A tryptophan sits on a strand of the bacterial HicA family toxin, part of a type II toxin-antitoxin system, in a site that mixes hydrophobic side chains with several positive charges. Here we compare variants of an antibody Fv against that surface. Every structure and every effect on binding is a computer prediction rather than a measurement.

Target: MSEFLELKRNEFEAFLLRFSRPGSLKFRNNKWVGLNREGKPFTVHVKHGSTRKYPPPLIKAVAKDLKVSLEEFQEWHKNL

Starting Fv: VH: QVQLQESGPGLVKPSETLSLTCTVSGFSIRLYAWHWVRQAPGKGLEWLGVINNPTRALYNTPFTSRLTISVDTSKNQFSLKLSSVTAADTAVYYCARLAELALDHWGQGTLVTVSS VL: EIVLTQSPDFQSVTPKEKVTITCRASQSIYNDLHWYQQKPDQSPKLLIKHATTLQSGIPSRFSGSGSGTDFTLTINSLEAEDAATYYCQQTGSATWTFGQGTKLEIK

This is the structural model for those sequences.
Amino acid sequence: MSEFLELKRNEFEAFLLRFSRPGSLKFRNNKWVGLNREGKPFTVHVKHGSTRKYPPPLIKAVAKDLKVSLEEFQEWHKNL
Amino acid sequence: QVQLQESGPGLVKPSETLSLTCTVSGFSIRLYAWHWVRQAPGKGLEWLGVINNPTRALYNTPFTSRLTISVDTSKNQFSLKLSSVTAADTAVYYCARLAELALDHWGQGTLVTVSS
Amino acid sequence: EIVLTQSPDFQSVTPKEKVTITCRASQSIYNDLHWYQQKPDQSPKLLIKHATTLQSGIPSRFSGSGSGTDFTLTINSLEAEDAATYYCQQTGSATWTFGQGTKLEIK
């Protein structure tokens, strides 16, 4: 795989949990907020509960904010 | 659909290690975060800690020196070890699944008594 | 540590009445508060997440309100099966805490 992939809702939440600092992830006002692994805040603007799938452009943007490389994403996704 | 089941010894001697396992069915343990919560008889709920996918754990402050939470993905299980137990550690221990940042599924609980 | 204080500790109530349980946080937790029901000899059951969002499968007579430090669980026309202990729980900090619980009995 040479690209970021679509994620289901539970996979997207797992992705955020895996690459955010433990205990930092919150869902507030239809936004995911937290600290990336470098301790910097990130925000993901999505409609909670109404979105069944998260498309590749969103996943790529979120990975950038989380400081996750494509290689790290692919390794994580392969083990789902 | 999702089922969690605690297992382990119901009696543990003081100063020894309490060891419990939560077996997860219905979903891969890799997709969620997994928690331990306990409840002393007649008392309220106490959060112990969490493990995220599968090597990132965070423990409640009073337990940081005694508690280990781990995952065995091949068995779809996660475990709790609490060392140096006393009578104060007597409780029902629950495992629970985190989804949408709330504990949406709980095991039935297992009573562990710490006694000589 | 964020302390959650529930009120009342105990309430004996008549069926079909409206019941209000409060939870006060020692510091602002925005809407990072959740409510659980625990019936005797049972595991806790999620009722409300993020202060106001009703969990799937929970009757609409349950509702949650509040933000910041003051939160309320409301049971709008109590049923006999609602006899239980209710806990609030916060996820506003890295380490989580529960309120001390509110026990409801039905007369």

Binder residues carry the label VH or VL, and unlabelled residues belong to the target. Numbering runs sequentially along each chain. Each round modifies the incumbent, the best design so far.

## Round 1: VH Arg56

The predicted effect of VH p.Arg56Asn is neutral, and the starting design stays. Both side chains rest against the target's Pro22, a contact that apparently needs neither arginine's length nor its charge.

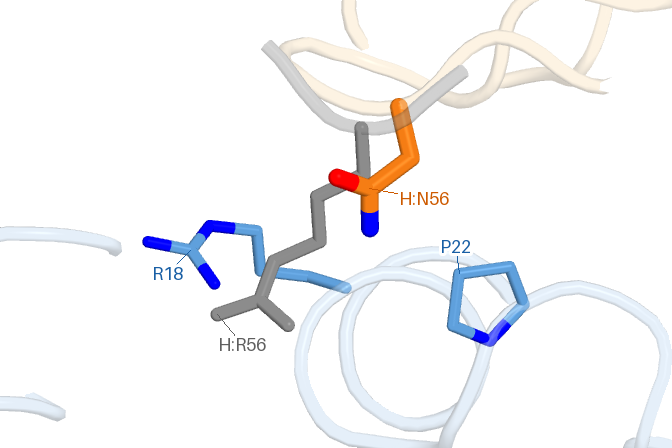
VH p.Arg56Asn, with the old side chain in gray, the new one in orange, and target Arg18 and Pro22 in blue. Here and below, any dashes link polar atoms that lie close in one sampled model; the description keeps to bonds found in a majority of the models.

## Round 2: VH Asn52

VH p.Asn52Gly has a negative predicted effect. The asparagine only grazes Leu17 and Pro22, yet with glycine the complex cannot be placed reliably. Added flexibility in CDR-H2 is one possible cause.

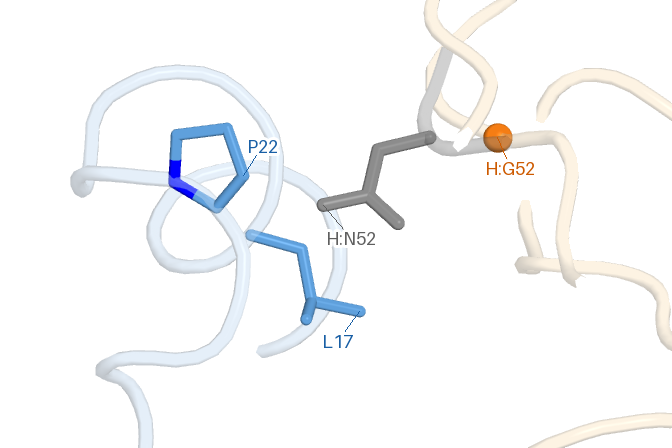
VH p.Asn52Gly beside target Leu17 and Pro22.

## Round 3: VL Gly92

For VL p.Gly92Gln, the predicted effect is neutral. Glycine brushes Lys26 and Arg28, while glutamine uses its backbone to hydrogen-bond with Lys26. That extra bond is not enough to displace the incumbent.

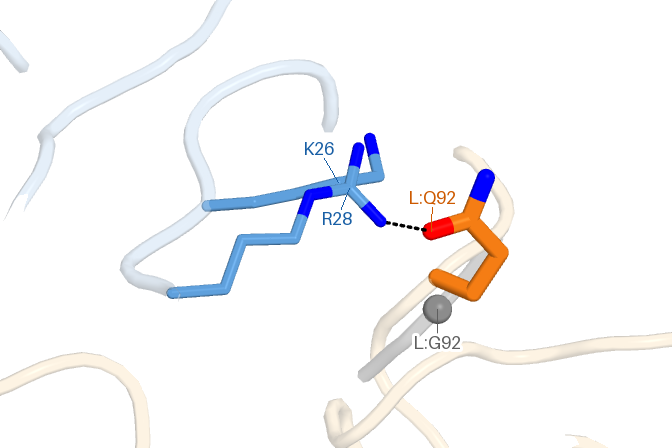
VL p.Gly92Gln near target Lys26 and Arg28.

## Round 4: VH Asn52 and Leu101

VH p.Asn52Tyr and VH p.Leu101Met arrive together, and their predicted effect is positive. Both enter the incumbent.

VH Tyr52 lies against Leu17 and Pro22, which asparagine hardly reaches, and hydrogen-bonds to the Gly23 backbone. VH Met101 keeps leucine's contacts with Leu25, Lys26 and Trp32 but gives up Phe27. Elsewhere, VH Asn53 eases away from Arg18, and VH Leu58 from Pro22. Fuller coverage of the target's loop may explain the gain, but neither replacement can be credited alone.

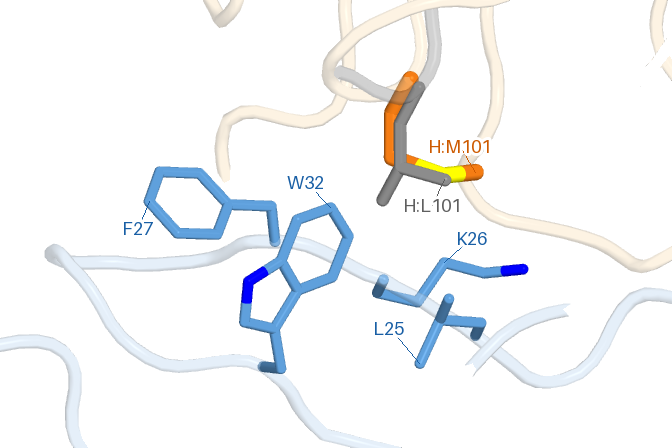
VH p.Leu101Met among target Leu25, Lys26, Phe27 and Trp32.

## Round 5: VL Asp32

With VL p.Asp32Glu, the predicted effect is negative. Glutamate preserves aspartate's salt bridge to Arg28 and also presses against Lys26 and Arg28, so the contacts do not explain why the longer acid fares worse.

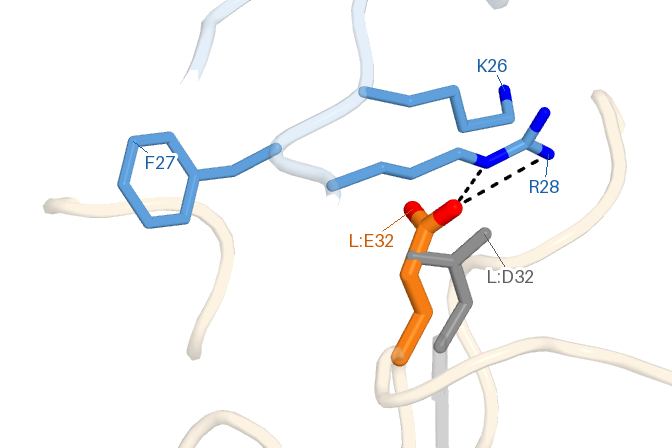
VL p.Asp32Glu with target Lys26, Phe27 and Arg28.

## Round 6: VH Tyr52

VH p.Tyr52Lys produces a strongly negative predicted effect. Tyrosine covers Leu17 and Pro22 and bonds to Gly23, whereas lysine yields no trustworthy model of the complex. A flexible, charged chain is probably a poor substitute for a ring on this hydrophobic patch.

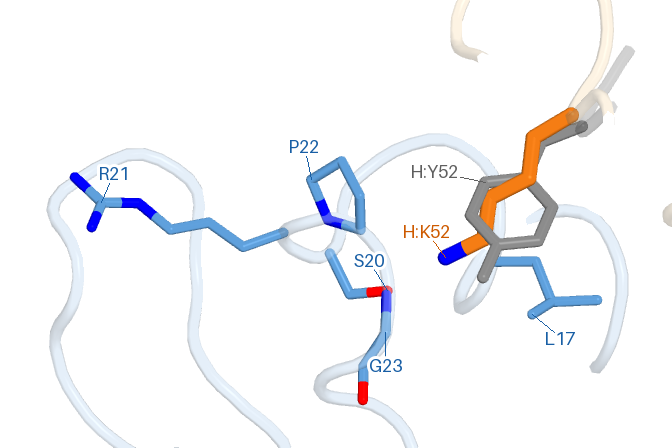
VH p.Tyr52Lys near target Leu17 and the loop from Ser20 to Gly23.

## Round 7: VH Tyr32

The replacement VH p.Tyr32Arg is neutral in predicted effect and is not kept. Packing against Asn10 gives way to a hydrogen bond with the same residue, and VH Glu100 no longer holds its charge close to Glu13. These changes may roughly cancel.

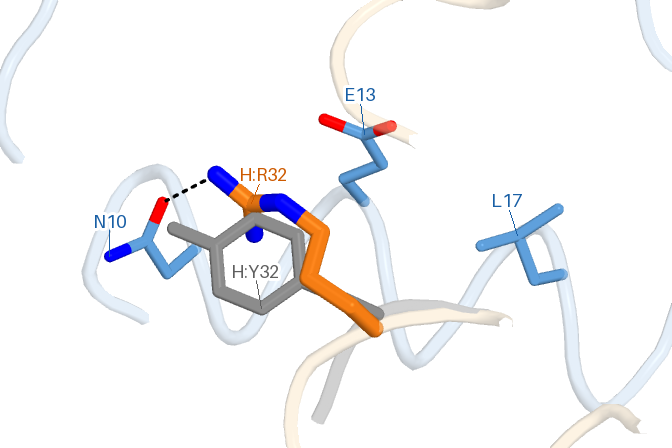
VH p.Tyr32Arg alongside target Asn10, Glu13 and Leu17.

## Round 8: VH Asn53

VH p.Asn53Asp has a strongly positive predicted effect and joins the incumbent. Asparagine makes only glancing contact with Arg18, while aspartate forms a salt bridge to it. The two side chains are nearly the same size and shape, which points to charge pairing as the source of the gain.

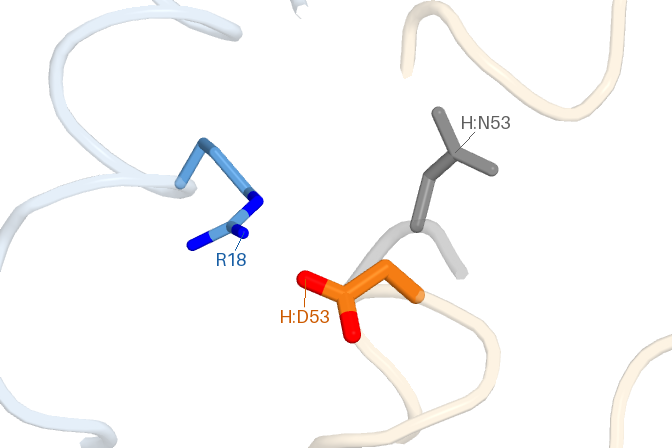
VH p.Asn53Asp next to target Arg18.

## Round 9: VH Arg56

The predicted effect of VH p.Arg56Asp is strongly negative. In the current incumbent, VH Arg56 hydrogen-bonds to the backbones of Leu17, Arg18 and Ser20 and leans on Arg18 despite their shared charge. With aspartate, the binding geometry is uncertain.

Backbone carbonyls at the end of a helix welcome hydrogen-bond donors. A short acid cannot serve as one, which likely matters more than its attraction to Arg18.

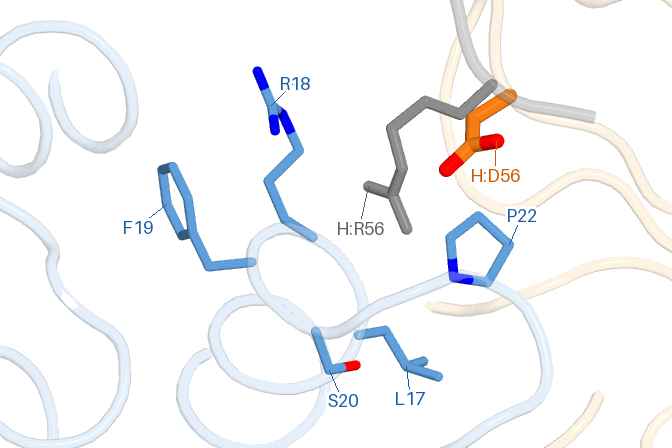
VH p.Arg56Asp with target Leu17, Arg18, Ser20 and Pro22.

## Round 10: VH Phe27 and Tyr52

Combining VH p.Phe27Pro with VH p.Tyr52Phe gives a negative predicted effect. VH Phe52 still covers Leu17 and Pro22, but without a hydroxyl it loses the bond to Gly23. VH Pro27 drops a marginal contact with Asn10 and might also distort CDR-H1. Either replacement, or both, could be responsible.

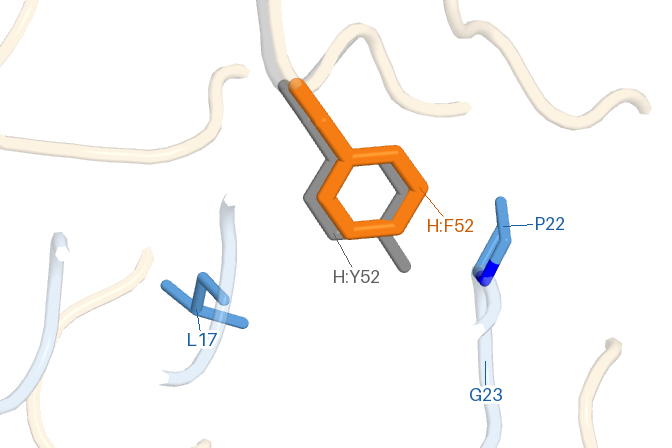
VH p.Tyr52Phe beside target Leu17, Pro22 and Gly23.

## Round 11: VH Arg56

For VH p.Arg56Met, the predicted effect is negative. Methionine settles against Arg18 and Pro22 and removes the like-charge pairing, but the hydrogen bonds to the target backbone disappear. Packing alone does not seem to make up for them.

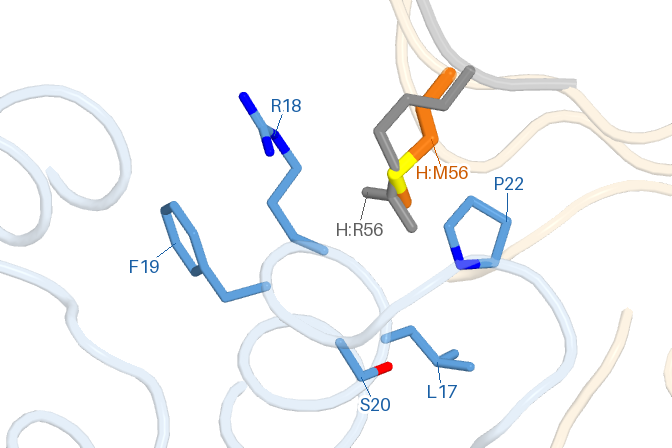
VH p.Arg56Met near target Leu17, Arg18, Ser20 and Pro22.

## Round 12: VL Tyr30

VL p.Tyr30Gly carries a negative predicted effect. Tyrosine lies against Arg28, while glycine has no lasting target contact. The backbone bonds from VL Thr91 and VL Ser93 to Lys26 also vanish, although VH Leu98 gains contact with Leu17. A substantial side chain here may help seat VL along the target's strand.

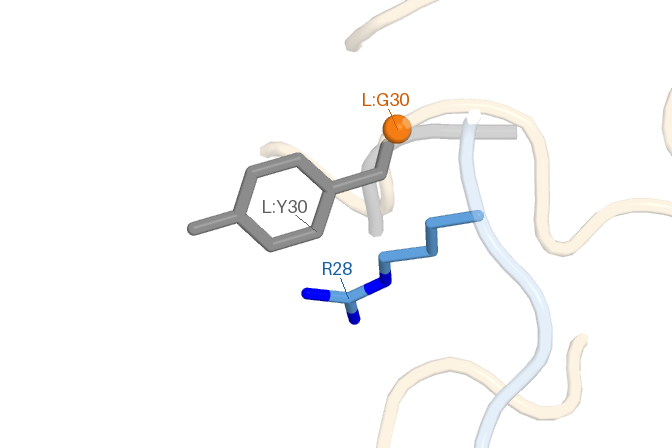
VL p.Tyr30Gly with target Arg28.

## Round 13: VH Glu100

VH p.Glu100Leu leaves the incumbent in place, with a neutral predicted effect. Glutamate forms a salt bridge to Arg9 and bonds through its backbone to Glu13, but also sits near that residue's negative charge. Leucine instead nestles against Phe27 and Trp32, while VH Arg30 loses contact with Leu80. Polar and hydrophobic contacts appear to trade about evenly.

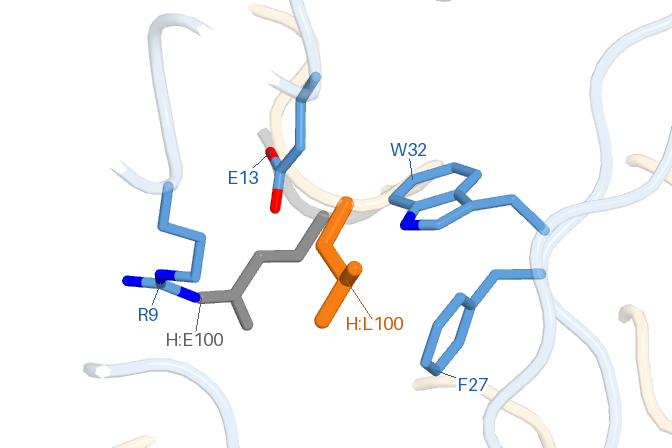
VH p.Glu100Leu among target Arg9, Glu13, Phe27 and Trp32.

## Round 14: VL Asp32

With VL p.Asp32Ser, the predicted effect is strongly negative. The salt bridge and packing with Arg28 are gone, and serine merely skims Phe27. VL Thr91 and VL Ser93 lose their bonds to Lys26, and VH Arg30 parts from Leu80. Such widespread losses suggest that the aspartate anchors more than its immediate surroundings.

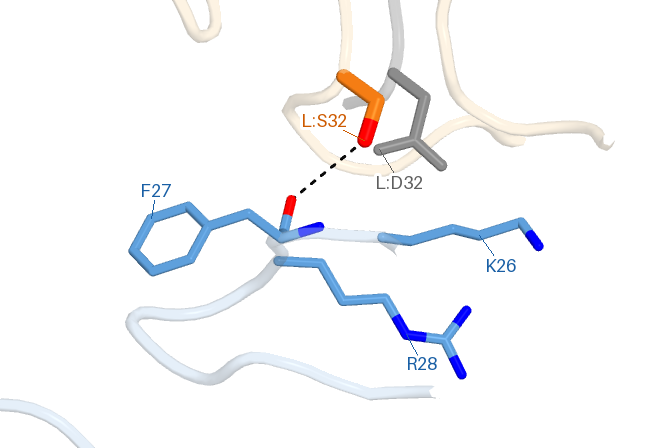
VL p.Asp32Ser beside target Lys26, Phe27 and Arg28.

## Round 15: VH Arg56 and VL Thr91

Together, VH p.Arg56Lys and VL p.Thr91Ser have a neutral predicted effect, so the pair is not adopted. Lysine reproduces arginine's bonds to the Leu17, Arg18 and Ser20 backbones, remains against the like-charged Arg18, and adds contact with Pro22. Serine retains threonine's backbone bond to Lys26, and VH Leu98 meets Leu17. The interface chemistry is largely conserved.

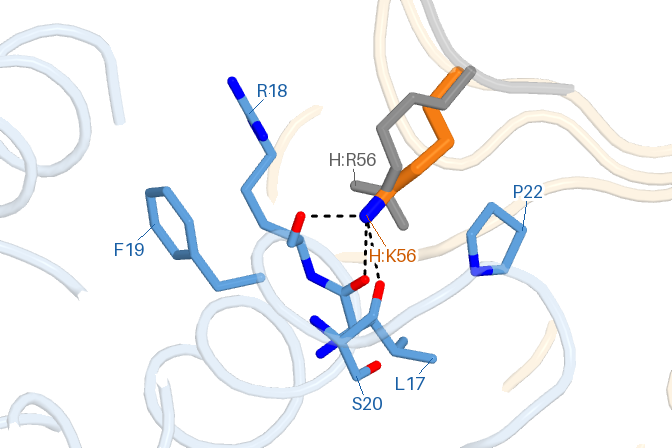
VH p.Arg56Lys alongside target Leu17, Arg18, Ser20 and Pro22.

## Round 16: VL Tyr30

The predicted effect of VL p.Tyr30Lys is neutral, and tyrosine stays. Lysine also rests against Arg28, even though it brings a positive charge close. Considered alongside glycine, this suggests that reaching Arg28 matters more than having an aromatic ring.

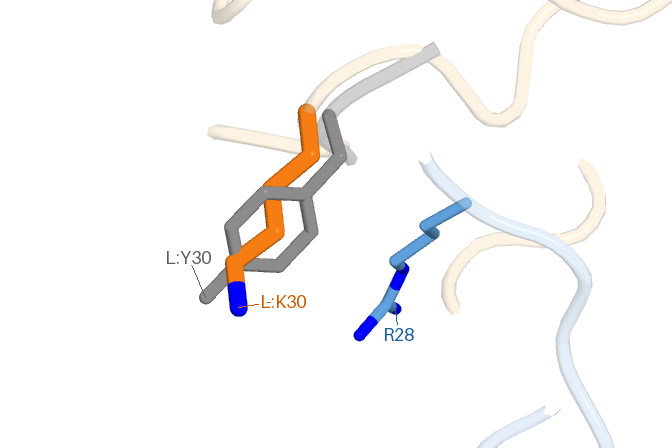
VL p.Tyr30Lys next to target Arg28.

## Round 17: VL Thr91

On its own, VL p.Thr91Ser has a positive predicted effect and is carried forward. The backbone bond to Lys26 persists, and VH Leu98 again gains contact with Leu17. Removing a methyl group may let the neighbouring loops settle differently, though the local contacts show no cause. The result also suggests that VH Lys56 offsets this benefit in round 15.

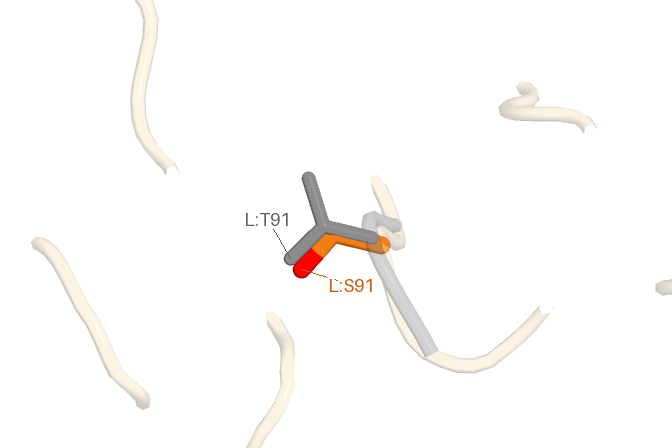
VL p.Thr91Ser, with no target residue close enough to draw.

## The resulting design

The best design overall carries VH p.Asn52Tyr, VH p.Asn53Asp, VH p.Leu101Met and VL p.Thr91Ser. Relative to the start, their combined predicted effect is strongly positive, and the interface is modelled with confidence.

Final Fv: VH: QVQLQESGPGLVKPSETLSLTCTVSGFSIRLYAWHWVRQAPGKGLEWLGVIYDPTRALYNTPFTSRLTISVDTSKNQFSLKLSSVTAADTAVYYCARLAEMALDHWGQGTLVTVSS VL: EIVLTQSPDFQSVTPKEKVTITCRASQSIYNDLHWYQQKPDQSPKLLIKHATTLQSGIPSRFSGSGSGTDFTLTINSLEAEDAATYYCQQSGSATWTFGQGTKLEIK

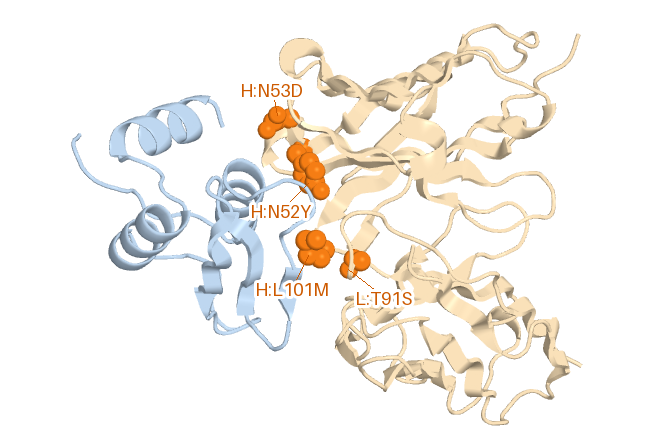
The whole final complex, with the target in pale blue, the binder in pale orange, and side chains that differ from the start as orange spheres.

## What this target wants

The predictions favor well-placed acids opposite the target's arginines: VH Asp53 for Arg18 and VL Asp32 for Arg28. At the latter, even glutamate falls short. Around the helix end and the loop that follows, they favor tyrosine at VH 52 to cover Leu17 and Pro22 and reach Gly23, and a long hydrogen-bond donor at VH 56, preferably arginine.

Along the strands, the preferred model places hydrophobic VH Met101 against Leu25 and Trp32, and bonds the backbones of VL 91 and VL 93 to Lys26. Serine is favored over threonine at VL 91, and VL 30 suits a side chain long enough to lie against Arg28. VH 32, VH 100 and VL 92 each tolerate the quite different residue tried there.

The predictions argue against glycine or lysine at VH 52, aspartate or methionine at VH 56, glycine at VL 30, and removing the acid at VL 32. Charge matching alone is an incomplete guide: near the same Arg18, aspartate is strongly favored at VH 53, where it meets the side chain, and strongly disfavored at VH 56, where the hydrogen-bond partners are backbone oxygens.